The DUF6973 domain-containing protein from Mycobacteroides abscessus presents a mixed surface: methionines and aromatic rings lie among charged and polar side chains. A binder has to cover the greasy groups while making up for the water it strips from the polar ones.

Target sequence: MNPVDCSRSQSSPQKAVDESKKAFPESQNEFDNRLDAARHCIWQGLMTEMANQDFAKRMGYAHEIDSPSPTAGPRKMDEHNNDIGQAIGLQNEGNQQAIIDQCITKATSAAIVPNMDTIADLSAYAGQLVAMRPN

Starting minibinder, 68 residues: MTQIQKVLAELKKEIKKLKKEVDRLEKELGKDHPKTIKARRKYERHLTLFKENPVEVDGKLFLVDNFR

Predicted starting complex, target first:
């Protein structure tokens, strides 16, 4: 692997996928777990840092519409975690590695909310990444 | 047209706006002025997001299966 080519070939979505998978190798899949929370946090943080929060919000919403979840929980999770990723992006202008590191740290300690489909909202978890399962 | 494609079209409009701002600052302050350099970096980063975003695969995002 050529380090320069690897760095230049990774888009923000691909970097989010790669970094979240590396941080959570014990995940059983890539959905609704801490890996998923990290992926959304990193993706949204990087887009916010590179462009702005409004673009990141628009992309997040568009993604949820284009790829709808079968139940309400995953969408609640993604929208909540996207906001947190955006906030991390705003706080780390010029430092993409800090965004990645902070998102992974928060995902590692994410609140596990197995009943996310049925609760009204995630306001109790302000500032905290959430997941439906640890792995 | 997917919602992702609509957002990318809006990004393209923003990139054109950023280019006009870079051109204005270059004319008014010069290429090496800190404000001009900052504006050019912003323009280039938005352009990078547009060019490297995989959403150009006609409703097939390379991350769609991984994001759900």
């Amino acid at each position: 692997m050529n380090p320069v080519d690897c760095s230049r070939s990774q888009s923000s979505p691909q970097k989010a996928v790669d970094e979240s998978k590396k941080a959570f190798p014990e995940s059983q899949n890539e959905f609704d777990n801490r890996l998923d929370a990290a992926r959304h946090c990193i993706w949204q943080g990087l887009m916010t840092e590179m462009a702005n929060q409004d673009f990141a919000k628009r992309m997040g919403y568009a993604h949820e519409i284009d790829s709808p979840s079968p139940t309400a929980g995953p969408r609640k999770m993604d929208e909540h975690n996207n906001d947190i990723g955006q906030a991390i992006g705003l706080q780390n202008e010029g430092n993409q590695q800090a965004i990645i590191d902070q998102c992974i740290t928060k995902a590692t300690s994410a609140a596990i909310v197995p009943n996310m489909d049925t609760i009204a909202d995630l306001s109790a978890y302000a500032g905290q990444l959430v997941a439906m399962r640890p792995n | 047209m997917t919602q992702i494609q609509k957002v990318l079209a809006e990004l393209k409009k923003e990139i054109k706006k950023l280019k006009k701002e870079v051109d204005r600052l270059e004319k008014e302050l010069g290429k090496d002025h800190p404000k001009t350099i900052k504006a050019r970096r912003k323009y280039e980063r938005h352009l990078t997001l547009f060019k490297e975003n995989p959403v150009e695969v006609d409703g097939k995002l390379f991350l769609v299966d991984n994001f759900r």

Every structure and binding outcome here is computed from a model, and none is measured. Each round makes replacements in the parent sequence, meaning the best design so far.

## Round 1

V7L with E14G is predicted to be strongly affinity-reducing. Val7, in the binder's first helix, rests against target Phe55, Arg58 and Met59, while binder Glu14 has no consistent partner. The variant cannot be placed reliably on the target. Leucine may crowd the interface, or glycine may weaken the helix.

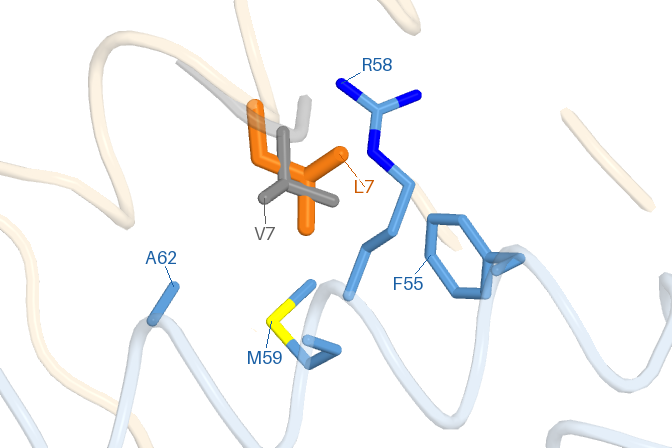
V7L near target Phe55, Arg58 and Met59, with the old side chain gray, the new one orange and target residues blue. Throughout, dashed lines are the polar contacts of just the one model drawn; the text goes by what most predictions agree on, which may be fewer bonds.

## Round 2

Compared with the parent sequence, the predicted binding outcome for I4S is a loss. Binder Ile4, in the first helix, covers target Ala62, His63 and Asp66. Serine keeps the backbone hydrogen bond to Asp66 and adds one from its side chain, which apparently does not repay the lost packing.

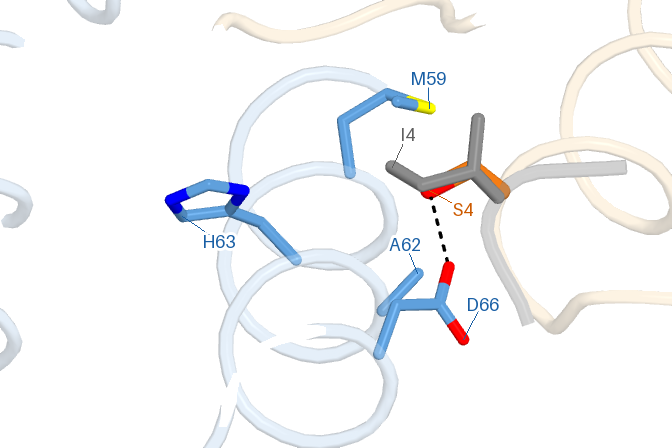
I4S beside target Ala62, His63 and Asp66.

## Round 3

D65F leaves modelled engagement of the target about the same. Asp65, in a binder loop, has no lasting contact, whereas phenylalanine reaches target Pro13, Trp43 and His63. The contacts do not explain why this brings no benefit, and the starting design remains the parent sequence.

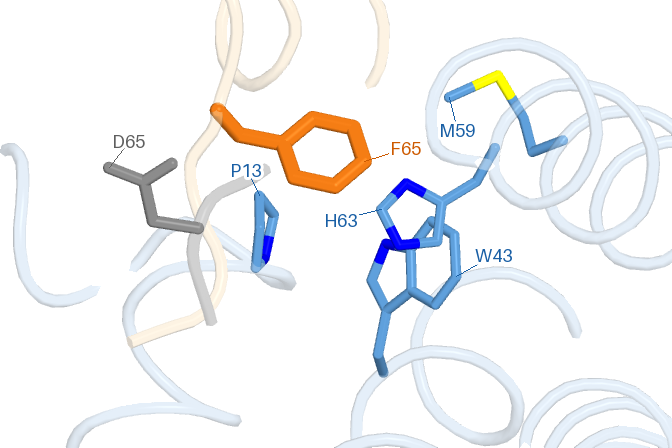
D65F near target Pro13, Trp43 and His63, with the old binder overlaid on the new pose.

## Round 4

Together, I4S, R45G and L49V are predicted to stabilize binding. In the binder's second helix, Gly45 gives up arginine's salt bridge and hydrogen bond to target Glu49. Binder Val49 keeps leucine's contacts with target Met50, Ala51 and Phe55 and adds Met47. Binder Ser4 touches target Ala62 and hydrogen-bonds to Asp66.

Smaller side chains may let the second helix settle differently, since its Lys42 and His46 gain hydrogen bonds to target Ala51 and Asn52. No single replacement can take the credit. All three carry forward, including the serine that loses on its own.

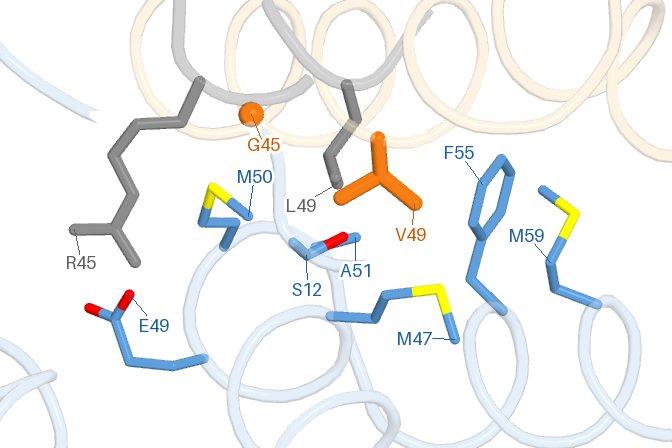
L49V and R45G facing target Met47, Glu49, Met50 and Phe55.

## Round 5

The model classes L11I with I15F as affinity-reducing. In the binder's first helix, Leu11 spans target Phe55, Arg58 and Met59, but isoleucine reaches only Phe55. Position 15 meets that same ring with either side chain. The narrower reach at 11 may contribute, as may binder Phe67 losing target Pro13 and Trp43.

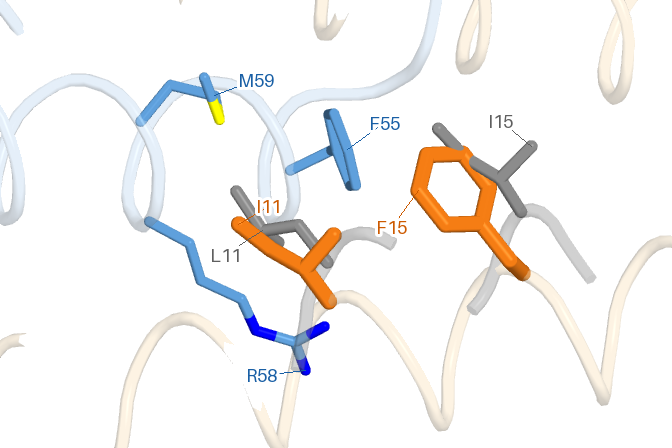
L11I and I15F beside target Phe55, Arg58 and Met59.

## Round 6

For A9K with P54Y, the predicted outcome is a large gain in binding over the parent sequence. Binder position 9, in the first helix, has no steady contact before or after. Position 54, in the first strand, lies against target Met59 as either proline or tyrosine, and binder Phe50 now joins it there. These modest changes do not explain so large a gain, though removing proline might relax the strand. Both replacements are kept.

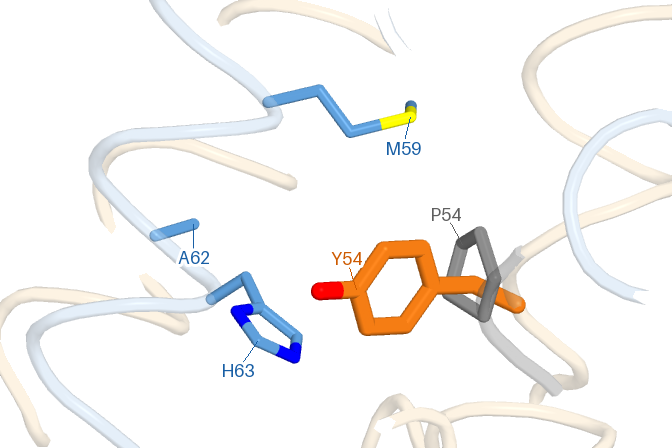
P54Y near target Met59, Ala62 and His63.

## Round 7

G45M, H46R and F67M bring a loss in modelled engagement. Binder Met45 gains packing against target Met50, but Arg46 lacks histidine's hydrogen bond to target Asn52 and its contact with Ala51. In the binder's terminal loop, Phe67 nestles among target Pro13, Val17, Arg39, Trp43 and His63, and methionine holds none of them. Losing that ring is a plausible cause, although it is not tested alone.

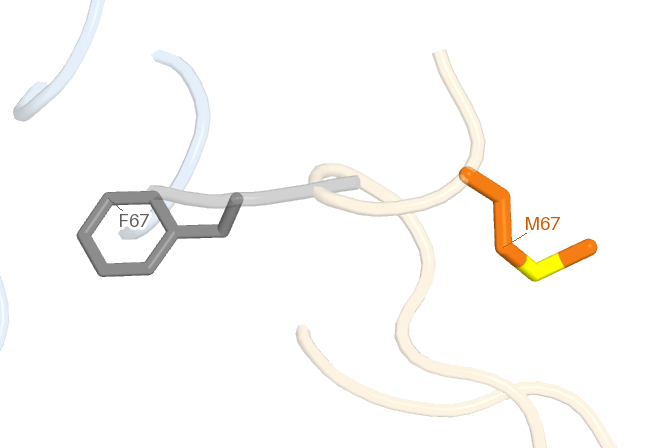
F67M with the old binder overlaid on the new pose and no target residue near enough to draw.

## Round 8

The computed verdict on V49L with L63F is strongly destabilizing for binding. Binder Leu49 trades target Met59 for Ala51, and in the second strand Phe63 loses leucine's contact with target His63. The binder shifts, drawing its Ser4 and Val7 away from target Ala62, Ile65 and Tyr61. Either larger side chain could be spoiling the fit.

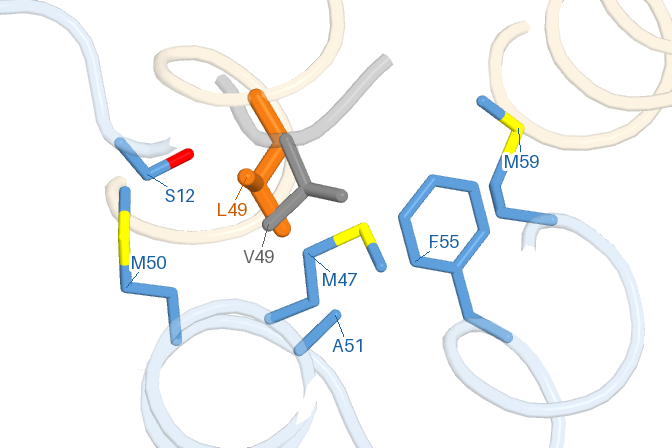
V49L among target Met47, Met50, Ala51 and Phe55.

## Round 9

E52L is predicted to be strongly affinity-reducing. Glu52, in the binder's second helix, forms a salt bridge with target Arg8 and hydrogen-bonds to the backbone and side chain of Ser12. Leucine touches target Arg8 and Pro13 but cannot make those bonds, which suggests that this patch needs a polar partner.

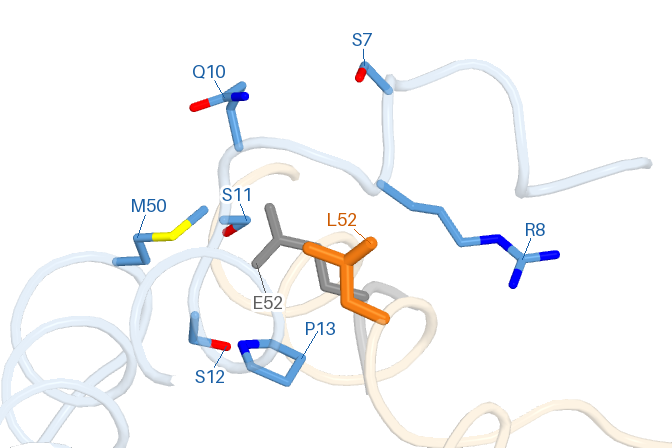
E52L near target Arg8, Ser11, Ser12 and Pro13.

## Round 10

Against the parent sequence, E10W with F50Y gives a large predicted loss in binding. In the binder's first helix, Trp10 exchanges a salt bridge to target Arg58 for packing against Asp54, Phe55 and Arg58. In its second helix, Tyr50 loses phenylalanine's hold on target Phe55 and Met59, and the binder moves. The missing charge could be responsible, as could a hydroxyl ill suited to a greasy patch.

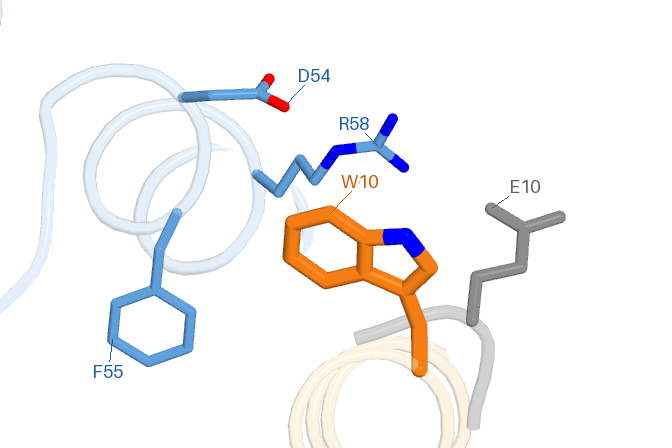
E10W beside target Asp54, Phe55 and Arg58.

## Round 11

The effect of Q3Y with S4W on modelled engagement is a large loss. Both rings broaden contact at the start of the binder's first helix: Tyr3 adds target Tyr61 and Ala62, and Trp4 reaches target Met59 and His63. However, serine's side-chain hydrogen bond to target Asp66 disappears, and binder Val7, Leu8 and Leu11 each lose packing. The added bulk may lever the helix out of place.

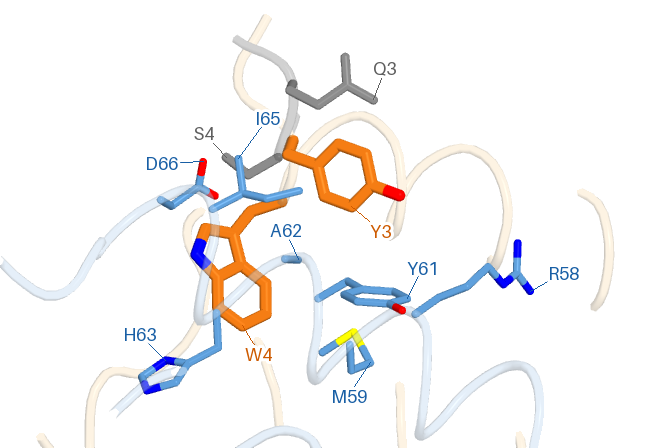
S4W and Q3Y near target Tyr61, Ala62, His63 and Asp66.

## Round 12

G45K is predicted to be neutral for binding. Binder Gly45 only grazes target Met50 and Ala51. Lysine lies against Met50, while binder Phe50 and Phe67 lose target Met59 and Val17, respectively. These changes may cancel, and glycine stays.

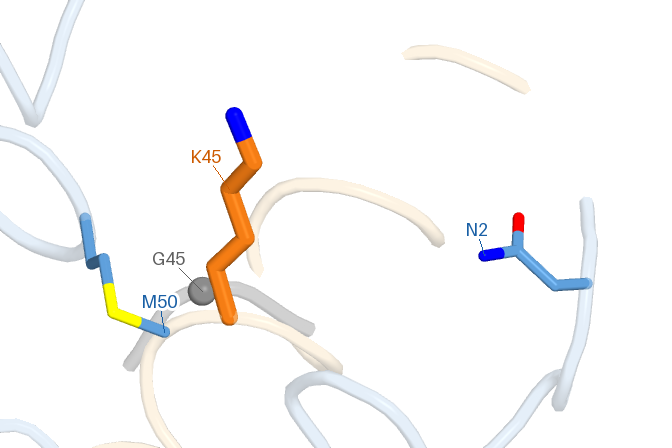
G45K near target Asn2 and Met50.

## Round 13

The model classes E44A, V49I and E52L together as strongly affinity-reducing. Binder position 44, in the second helix, has no steady partner either way. Ile49 swaps target Met59 for Ala51, Leu52 forfeits the bonds to target Arg8 and Ser12, and the binder changes position. Since E52L alone causes a large loss, this round says little about its companions.

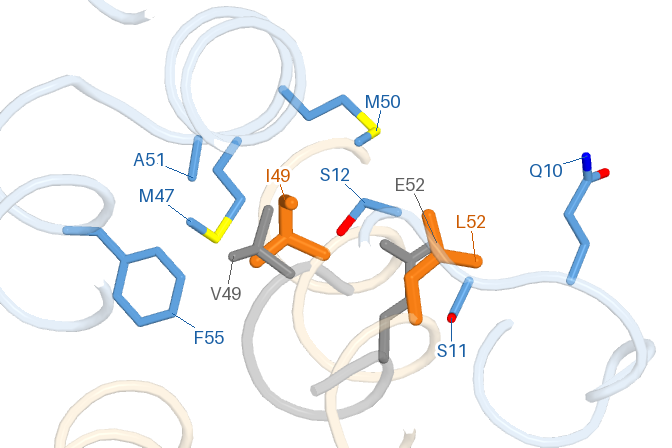
V49I and E52L near target Ser11, Ser12, Met50 and Phe55.

## Round 14

The predicted binding outcome for E10D is a loss relative to the parent sequence. Binder Asp10 preserves the salt bridge to target Arg58, but the pose changes, and binder Ser4 and Val7 lose packing on target Ala62, Ile65 and Tyr61. Aspartate is one methylene shorter than glutamate, so the helix may have to move to keep the charges paired.

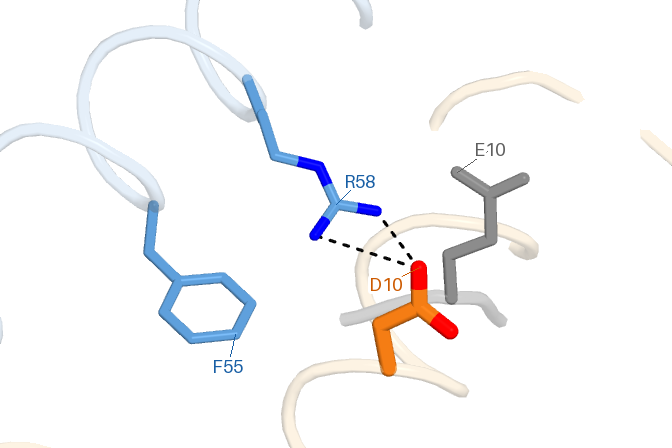
E10D beside target Phe55 and Arg58.

## Round 15

D65F improves modelled engagement and is carried forward. Binder Asp65 merely brushes target Gln14, whereas phenylalanine rests on both Pro13 and Gln14. Binder Tyr54 also gains hydrogen bonds to target Asp66 and the backbone of Ala62. The same replacement is neutral in round 3, so its value appears to depend on the replacements adopted since.

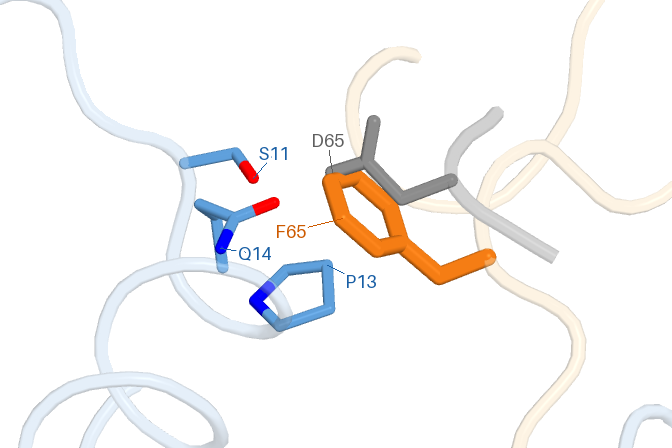
D65F beside target Ser11, Pro13 and Gln14.

## Round 16

The computed verdict on G45K in the new parent sequence is neutral for binding. Lysine again turns glycine's glancing contact with target Met50 into packing, and binder Thr48 joins in. There seems to be room here for a long side chain but little reward, so glycine remains.

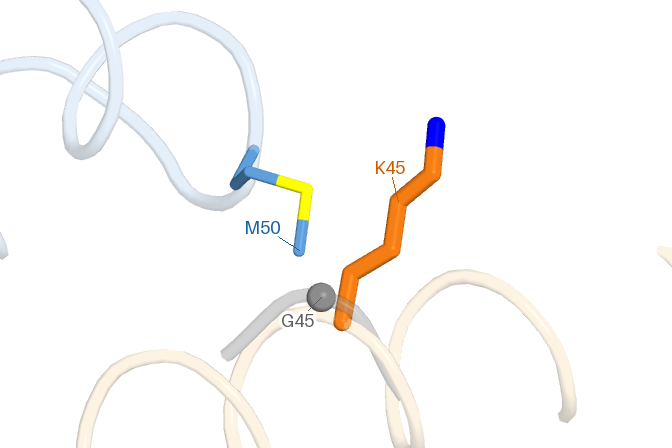
G45K beside target Met50.

## Round 17

K42Y, L63H and N66H are predicted to be affinity-neutral as a group. Binder Tyr42 hydrogen-bonds to target Asn52, where lysine bonds to the backbone of Ala51. Binder His63 gives up most of leucine's contact with target His63 and Asp66, and binder His66 loses asparagine's hydrogen bond to target Ser67. New packing by binder Val49 and Phe50 on target Met59 may compensate. The parent sequence stands.

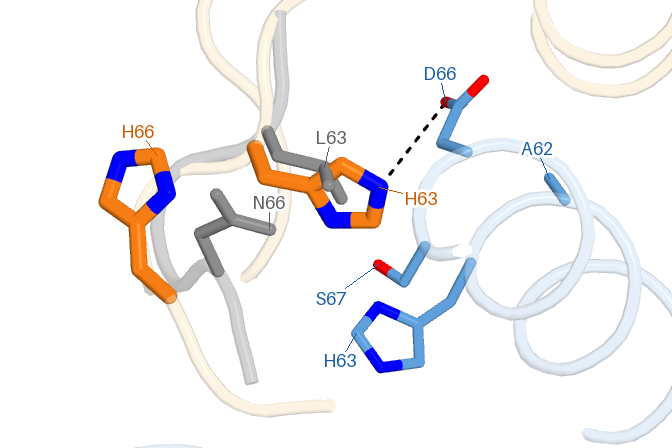
L63H and N66H near target His63, Asp66 and Ser67.

## Round 18

Compared with the parent sequence, F65W is a wash for predicted binding and is not adopted. The binder's larger ring keeps target Pro13 and exchanges Gln14 for Trp43, apparently an even trade.

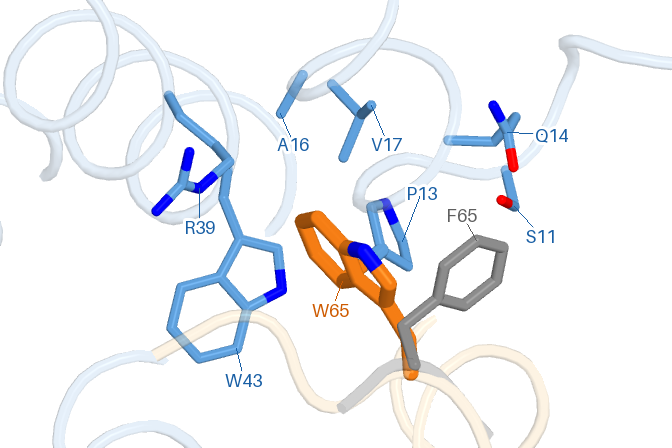
F65W near target Pro13, Gln14 and Trp43.

## Round 19

F65Y makes no appreciable change to modelled engagement. Binder Tyr65 retains the packing on target Pro13 and Gln14, adding a hydrogen bond to Gln14 and a backbone hydrogen bond to target His63. These bonds may only repay the cost of displacing water, and phenylalanine stays.

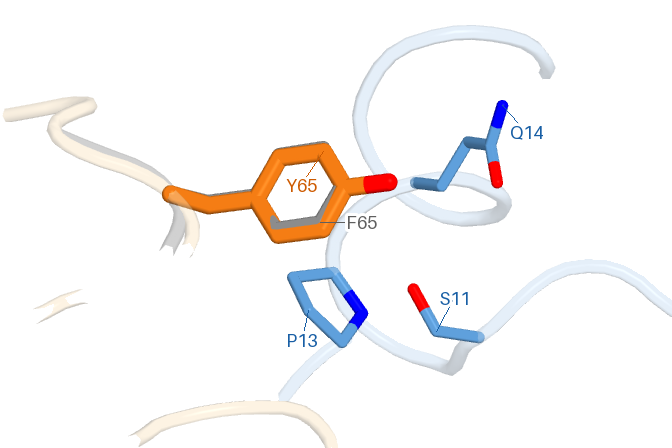
F65Y beside target Ser11, Pro13 and Gln14.

## The resulting design

The best design carries I4S, A9K, R45G, L49V, P54Y and D65F. It has a confidently modelled interface and is predicted to bind far better than the start.

Final sequence: MTQSQKVLKELKKEIKKLKKEVDRLEKELGKDHPKTIKARRKYEGHLTVFKENYVEVDGKLFLVFNFR

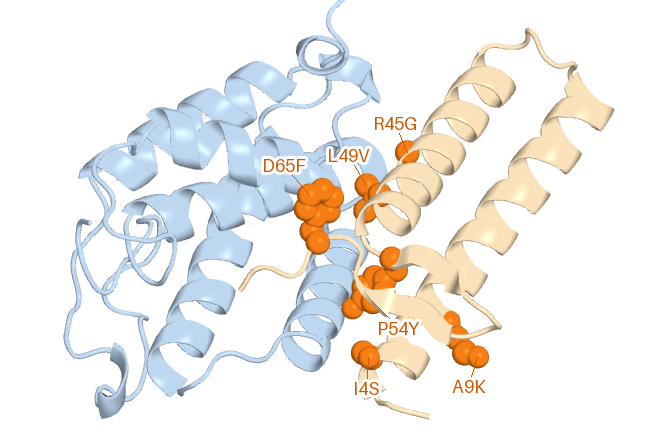
The whole final complex, with the target pale blue, the binder pale orange and side chains that differ from the start as orange spheres.

## What this target wants

The predictions favor a closely fitted hydrophobic center, with binder Leu11, Val49 and Phe50 around target Phe55 and the nearby methionines. They also favor binder Tyr54 against target Met59, although its gain arrives together with Lys9. In the binder's terminal loop, Phe67 sits among target Arg39, Trp43 and His63. Once the earlier replacements are present, an aromatic ring at binder position 65 helps beside target Pro13, with phenylalanine, tyrosine and tryptophan doing about equally well.

Around that center, the predictions favor polar side chains of suitable reach: binder Glu52 for target Ser12 and its surroundings, and Glu10, in preference to aspartate, for target Arg58. Binder position 45 accepts glycine or lysine.

The clearest changes to avoid are leucine at binder position 52 and a shorter acid at 10. Combined replacements also caution, less directly, against large rings at binder positions 3 and 4, side chains larger than valine at 7 and 49, and removal of the ring at 67. Added contacts alone do not ensure better predicted binding, especially when the rest of the binder has to move to make them.